Q: A glutamate on a target loop meets several nanobody residues at once. What surrounds it?

A: Helices, strands and further loops of an HTH arsR-type domain-containing protein from a Flavobacteriia bacterium. All structures and effects described here are predicted, with no input from binding measurements.

Q: The target sequence is: MYKYTGLFKALSDETRLRILHILMVAEKELCACEFTDVLEVTTYNISKHIKILKNANLIAERKEGRWVYYSIKTNKANFHNYIQKAILEMENAQLKKDIKELGERLKLRIDETCPVGVQKGHLKSKSGIKCC

The starting nanobody is: QVQLVESGGGLVQPGGSLRLSCAASGFTVGDKAMSWVRQAPGEGFEWVSSILRKGYTIDGDSAKGRFTTSRDDAKNTLYLQMSNLQPEDTGVYYCATPQIGDYYGGLDSWGQGTQVTVSS

Modelled complex:
């Protein structure tokens, strides 16, 4: 029973649902800086939510050199597939904005990679940023 | 399984227009992110545009303002409307999808491509 309650607890947060939603909409790996810019949530809070989603086996992590990418975790179980479909069907003003911001952020990629860091707020210059 | 068939390429004069089609089978075009990529003679692949799940489109620098990506769910077909074509747009155009059944990483399924030639 703890596997299911842990899963639903991980899903019971606005920011975590938004993270999962844009990963599903994009069908791409995203990095922490992209979540920060798209969702307008600090890098610190993104890292916290990512850890919770990883521990719930909802997202996968891939390290490439100093870059870390996240994607929806693939799973054969119907239960997880139904949860992912339910999340994708969510619709409101914030989620529509997230999709728009996702599209704008993905335009900054070179060759399907994320070479630039966080672009919004009082953030470090792109030089030395290692979110991608 | 998943099959993608591009069509609509051809020879066109500079400033002309073409509409490329990508007929899909084995999945519903509205259920997956899809992309157009192209390859000029002797060059690598260049990303042209994408349409995300839920219909938001992203244009690459070379496509901005001239190309429009759309889909028709009833025909299960992705389109690339190209206008104001220039010789630099010459190449083979492909449509592609992410890996089947998984949301992890890269483009996995590609069509055979359709040739676009822009020449006087």
């Amino acid at each position: 029973m703890y596997k299911y309650t842990g899963l639903f607890k991980a899903l019971s947060d606005e920011t975590r649902l938004r993270i999962l939603h844009i990963l599903m909409v994009a069908e791409k790996e995203l990095c922490a800086c992209e979540f920060t810019d798209v969702l307008e949530v600090t890098t610190y809070n993104i890292s916290k939510h990512i850890k919770i989603l990883k521990n719930a086996n909802l997202i996968a992590e891939r390290k490439e050199g100093r870059w870390v990418y996240y994607s929806i975790k693939t799973n054969k179980a119907n239960f997880h597939n139904y949860i992912q479909k339910a999340i994708l069907e969510m619709e409101n003003a914030q989620l529509k904005k997230d999709i728009k911001e996702l599209g704008e952020r993905l335009k900054l990629r070179i060759d399907e990679t994320c070479p630039v860091g966080v672009q919004k707020g009082h953030l470090k210059s792109k030089s030395g940023i290692k979110c991608c | 399984q998943v099959q993608l068939v591009e069509s609509g390429g051809g020879l066109v004069q500079p400033g002309g227009s073409l509409r490329l089609s990508c007929a899909a089978s084995g999945f519903t075009v509205g259920d997956k992110a899809m992309s157009w990529v192209r390859q000029a003679p002797g060059e690598g692949f260049e990303w042209v545009s994408s349409i995300l799940r839920k219909g938001y489109t992203i244009d690459g620098d070379s496509a901005k303002g001239r190309f429009t990506t759309s889909r028709d769910d009833a025909k299960n077909t992705l389109y690339l409307q190209m206008s104001n074509l220039q010789p630099e747009d010459t190449g083979v155009y492909y449509c592609a999808t992410p890996q089947i059944g998984d949301y992890y990483g890269g483009l996995d399924s590609w069509g055979q491509g359709t040739q676009v030639t822009v020449s006087s």

Numbering sequentially along each chain, how do they meet?

A: That glutamate, Glu27, forms salt bridges with the binder's Lys32 in CDR1 and Arg53 in CDR2. CDR2 also lies along the target helix spanning Ile99 to Lys107, while CDR3 reaches target Glu29, Arg62, Ile72 and Thr74.

Q: What does I58Y+Y103R do?

A: It scores above the start and becomes the working design. In CDR2, Tyr58 rests on target Gly103, Leu106 and Lys107, as isoleucine does. In CDR3, Arg103 gives up the tyrosine's contact with target Ile72 and only grazes Glu29 and Arg62. The ring at 58 may cover the helix better, but neither swap is isolated.

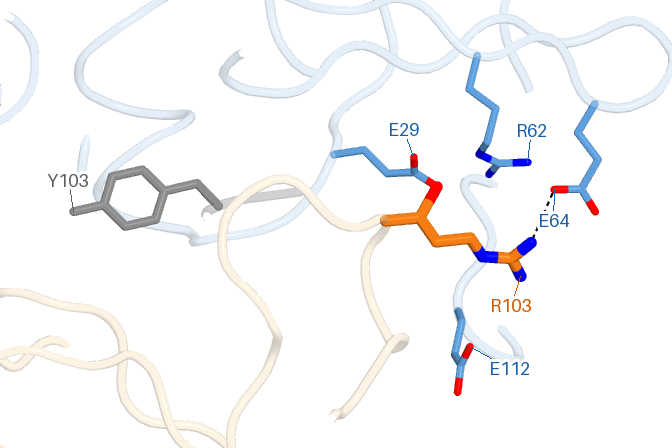
Y103R near target Glu29, Arg62, Glu64 and Glu112, with the old side chain overlaid in gray, the new one orange and target residues blue. Only one of the repeated predictions is pictured each time, with dashes for its possible hydrogen bonds; a bond that most other predictions lack is treated as absent in the text.

Q: And P98M+R103Y?

A: The pair is inferior by the score and is dropped. Met98 in CDR3 keeps proline's contact with target Glu27 and adds Lys28, while Tyr103 finds no lasting partner. Losing proline's rigidity could unsettle the loop, though the contacts leave the cause open.

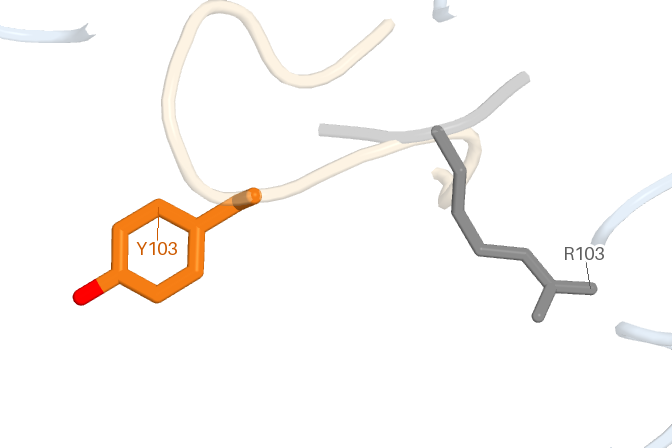
R103Y with the old binder overlaid and no target residue close enough to draw.

Q: How does R53K+R103F fare?

A: It scores far below the working design. Lys53 retains the salt bridge to target Glu27 and the backbone hydrogen bond with Val25, but loses arginine's bond to the Met24 backbone and its packing on Val25 and Leu88. Phe103 has no stable contact. Arginine's broad, branched end probably offers more than charge, although either swap could contribute.

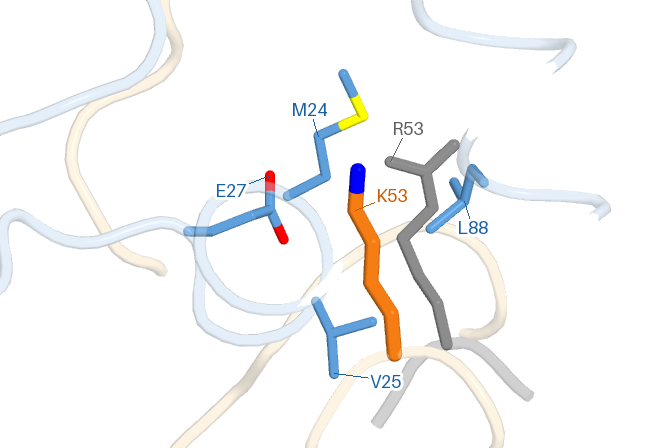
R53K beside target Met24, Val25, Glu27 and Leu88.

Q: What about Y104R+D108Y?

A: This is a better predicted binder, and both CDR3 swaps carry forward. Tyr104, which in the working design lies against target Arg109 and Glu112, gives way to an arginine against Arg62. Tyr108 brushes target Lys28, where aspartate has no regular partner. Arginines can stack despite their like charges, but these contacts do not clearly explain the gain.

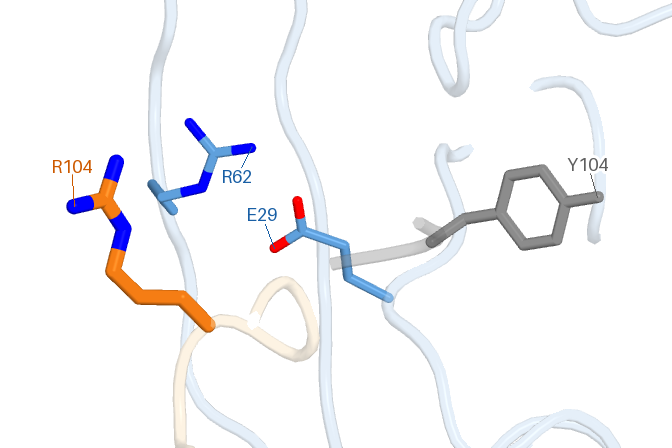
Y104R near target Glu29 and Arg62, with the old binder overlaid.

Q: What happens with Y58A?

A: The swap is predicted to be severely damaging. Alanine still touches target Gly103 but cannot reach Leu106 or Lys107. Glycine leaves an open patch on a helix, and a large side chain seems necessary to cover it and its neighbours.

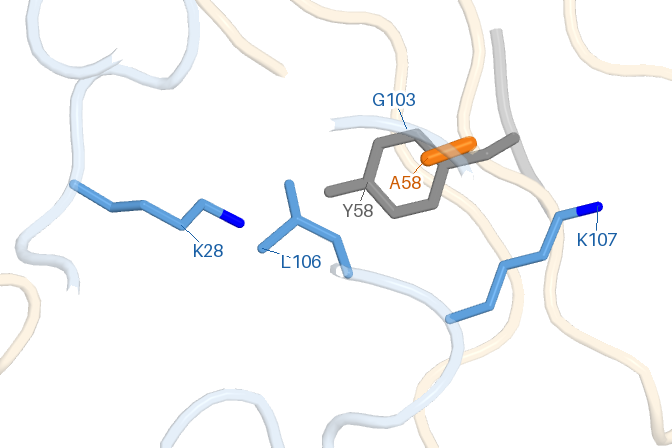
Y58A with target Lys28, Gly103, Leu106 and Lys107.

Q: How does R103Y do by itself?

A: It is superior by the score and joins the working design. Arg103 only skims target Ser71 and Thr74, whereas Tyr103 hydrogen-bonds to Glu27 and packs against Glu27 and Thr74. The loop gains other contacts too: the backbones of binder Gly101 and Gly105 bond to target Thr74 and Glu29 respectively, and binder Arg104 meets Ala60. Tyrosine makes no such bond alongside P98M, so its value apparently depends on the surrounding loop.

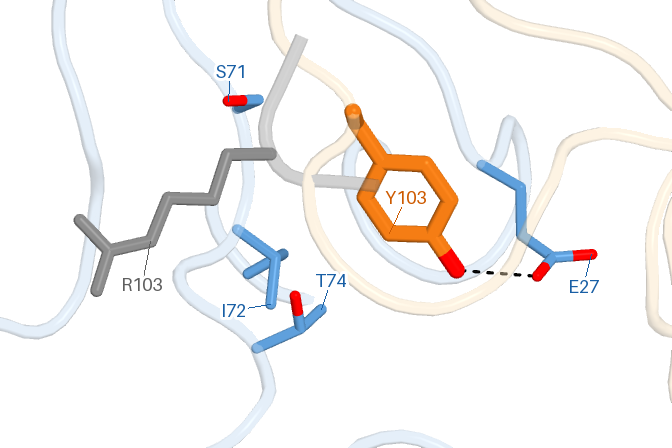
R103Y among target Glu27, Ser71, Ile72 and Thr74.

Q: What does D59W bring?

A: A poorer predicted binder. At this CDR2 position, aspartate and tryptophan alike hardly reach target Lys107, and the bond from binder Gly101 to target Thr74 disappears. The ring adds no packing, and removing the negative charge may forfeit a weak attraction to the lysine.

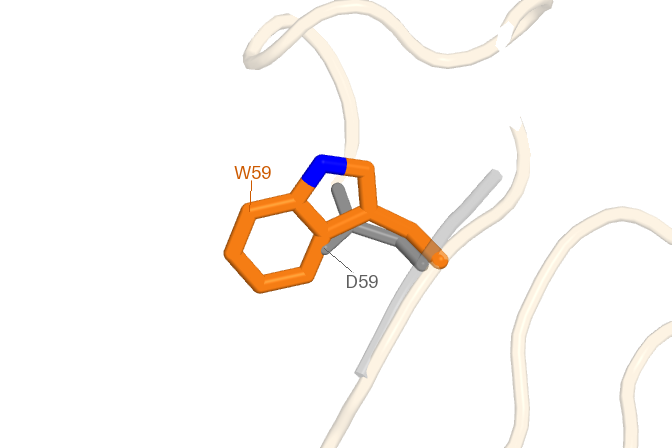
D59W, with no target residue near enough to be shown.

Q: And Y58M?

A: Methionine scores below tyrosine. It keeps target Gly103 and Leu106 but misses Lys107, and binder Arg104 comes off target Ala60. The penalty is smaller than with alanine, which suggests that partial coverage of the helix recovers part of the benefit.

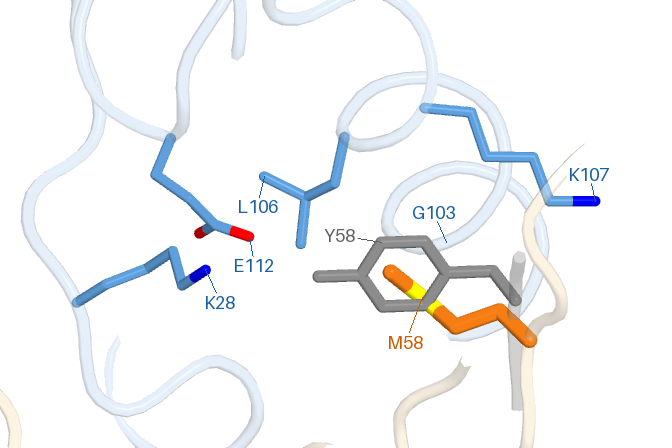
Y58M with target Lys28, Gly103, Leu106, Lys107 and Glu112.

Q: What is the result of D59F?

A: It is predicted to be damaging. Like aspartate, phenylalanine only grazes target Lys107. Binder Tyr108 gains a hydrogen bond to target Glu112, while binder Arg104 loses Ala60. As with tryptophan, an aromatic ring seems a poor trade for the charge when it finds little to rest on.

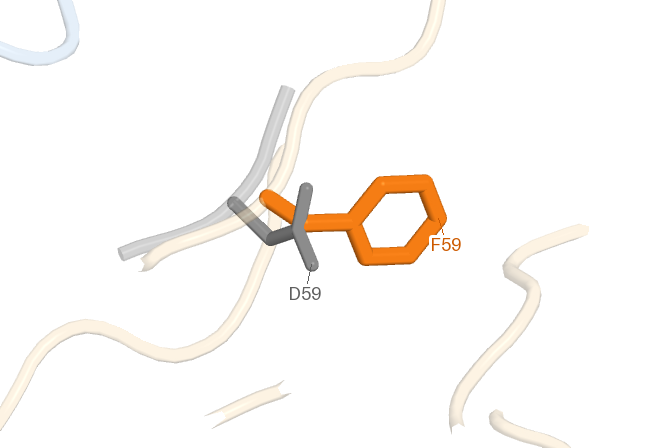
D59F, with no target residue within drawing range.

Q: How about G105K?

A: The swap is predicted to be tolerated, scoring about level, and the working design keeps glycine. The backbone hydrogen bond from this CDR3 position to target Glu29 gives way to faint contacts with Glu29 and Arg62. Attraction to the glutamate might offset the lost bond, but no salt bridge forms.

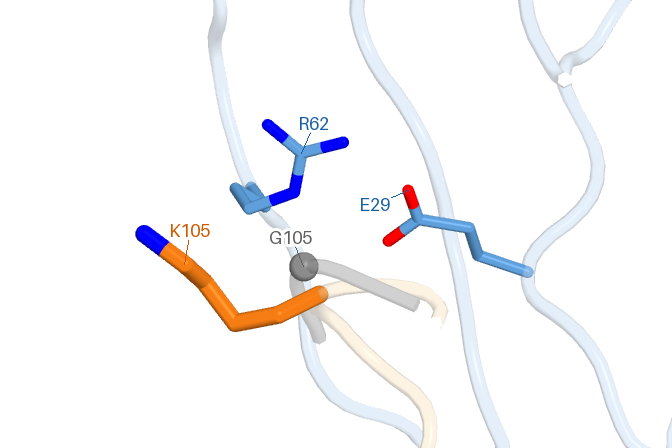
G105K near target Glu29 and Arg62.

Q: Where does Y56W land?

A: Far below the working design in score. Tyr56 in CDR2 lies on target Ile99, Lys100 and Gly103 and hydrogen-bonds to Glu104. Tryptophan keeps only Ile99 and Lys100. Binder Arg104 also loses target Ala60, and a new bond from binder Tyr58 to target Lys28 does not compensate. Tyrosine's shape and hydroxyl appear to matter more than aromatic bulk.

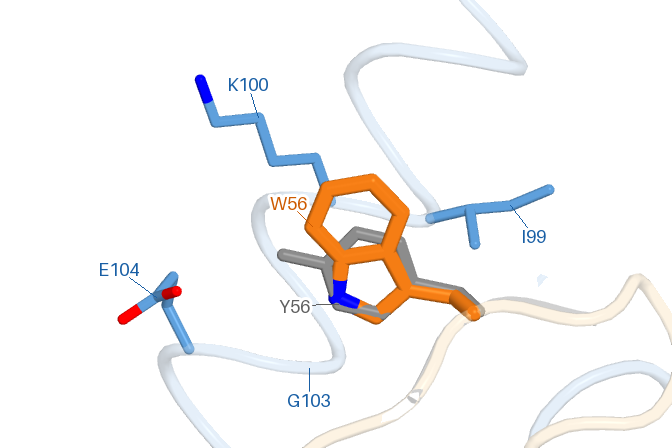
Y56W against target Ile99, Lys100, Gly103 and Glu104.

Q: What does K32Y do?

A: It gives a much poorer predicted binder. Tyrosine still lies against target Glu27 but cannot form lysine's salt bridge. CDR3 shifts its contacts too: binder Pro98 loses its packing on Glu27, Tyr103 its bond to Glu27, and Gly101 its bond to target Thr74. Binder Arg104 gains a backbone bond with target Glu29 but sits near the like-charged Arg62. The salt bridge probably helps organize this whole region.

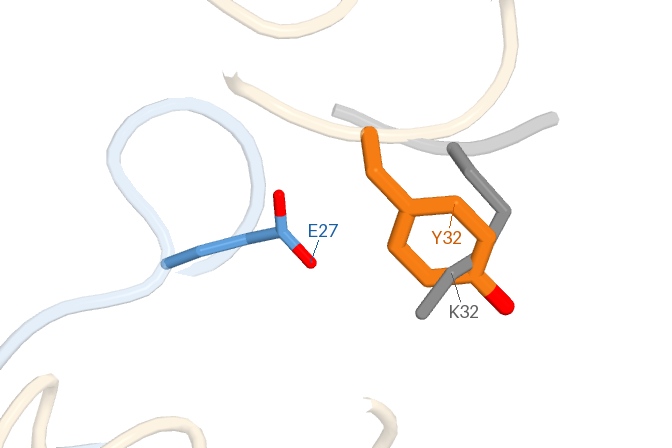
K32Y beside target Glu27.

Q: And Y56I+G101R?

A: The pair is greatly inferior by the score. No reliable pose emerges, so the new contacts are unknown. The swaps remove Tyr56's ring and hydroxyl from the helix and put a long side chain on Gly101, whose backbone bonds to target Thr74 in the working design. Either could be responsible.

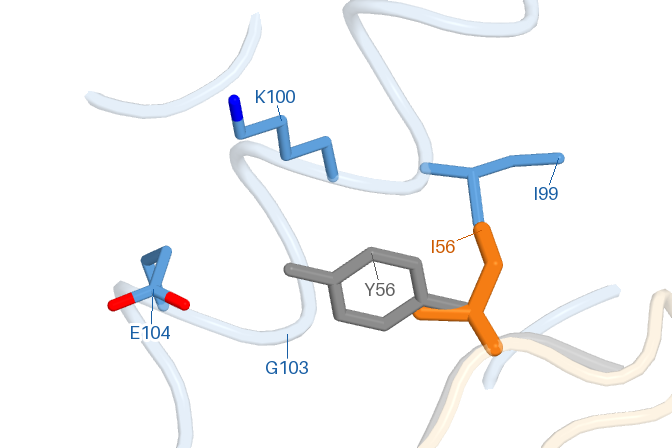
Y56I laid onto the earlier pose, with target Ile99, Lys100, Gly103 and Glu104.

Q: How does Y103I compare?

A: It scores below the working design. Isoleucine settles on target Ile72 in place of Glu27 and Thr74, and the pose shifts. The backbone bonds from binder Gly101 and Gly105 vanish, as does binder Arg104's contact with target Ala60. Those same contacts arrive with R103Y, suggesting that tyrosine holds this version of CDR3 in place.

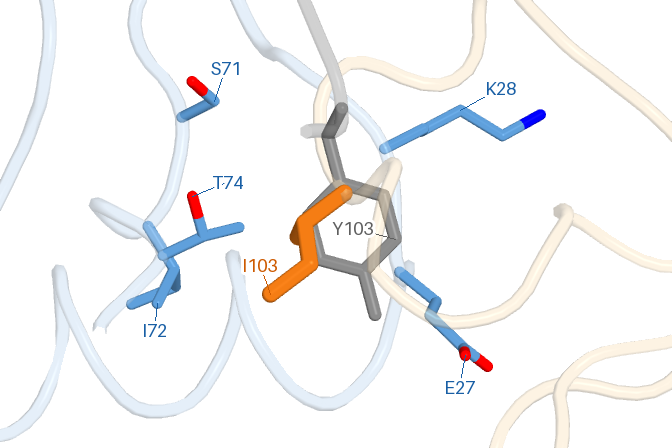
Y103I with target Glu27, Lys28, Ser71, Ile72 and Thr74.

Q: What about Y56E+P98H?

A: It is predicted to be highly damaging, and the complex cannot be modelled with confidence. Glutamate would replace Tyr56's ring with a negative charge near target Glu104, while histidine replaces the proline resting on target Glu27. Both are plausible liabilities, and this trial cannot separate them.

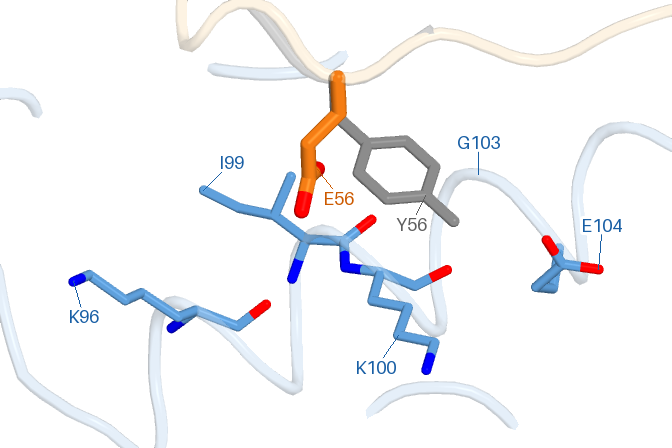
Y56E laid onto the earlier pose, with target Lys96, Ile99, Lys100, Gly103 and Glu104.

Q: Which design is best overall?

A: The one carrying I58Y+Y104R+D108Y, with position 103 back at its original tyrosine. It scores far above the start, and its predicted interface is confident.

Its sequence is: QVQLVESGGGLVQPGGSLRLSCAASGFTVGDKAMSWVRQAPGEGFEWVSSILRKGYTYDGDSAKGRFTTSRDDAKNTLYLQMSNLQPEDTGVYYCATPQIGDYRGGLYSWGQGTQVTVSS

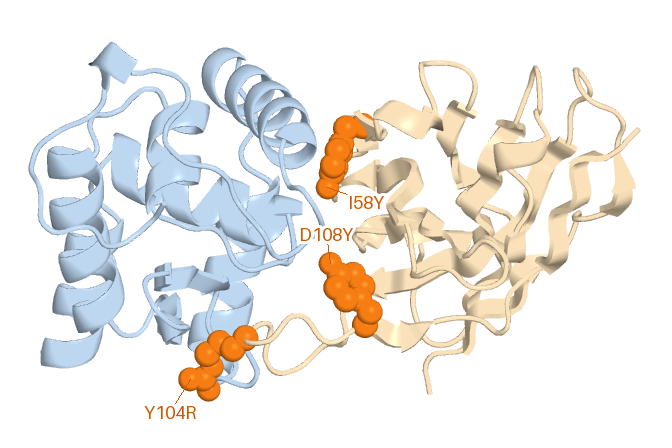
The whole final complex, with the target pale blue, the binder pale orange and side chains that differ from the start as orange spheres.

Q: What does this target want from a binder?

A: The predictions favor surrounding target Glu27 with charge and hydrogen bonds, supplied by binder Lys32, Arg53, Tyr103 and the Ala33 backbone. Along the helix around target Gly103 they favor tyrosines at binder positions 56 and 58, the first bonding to target Glu104 and the second covering Leu106 and Lys107.

Binder Leu52 adds hydrophobic packing on target Val25 and Leu102, and binder Lys54 bonds to His21 and the backbones of Leu88 and Met90, though neither position is varied. Arg104 and Tyr108 are favored as a pair, with their separate contributions unknown.

The predictions argue against losing the charge at binder position 32, replacing Tyr56, trimming Tyr58, putting large aromatic rings at 59, or using isoleucine at 103. Changes to Arg53, Pro98 and Gly101 also warrant caution, although that evidence comes only from paired swaps.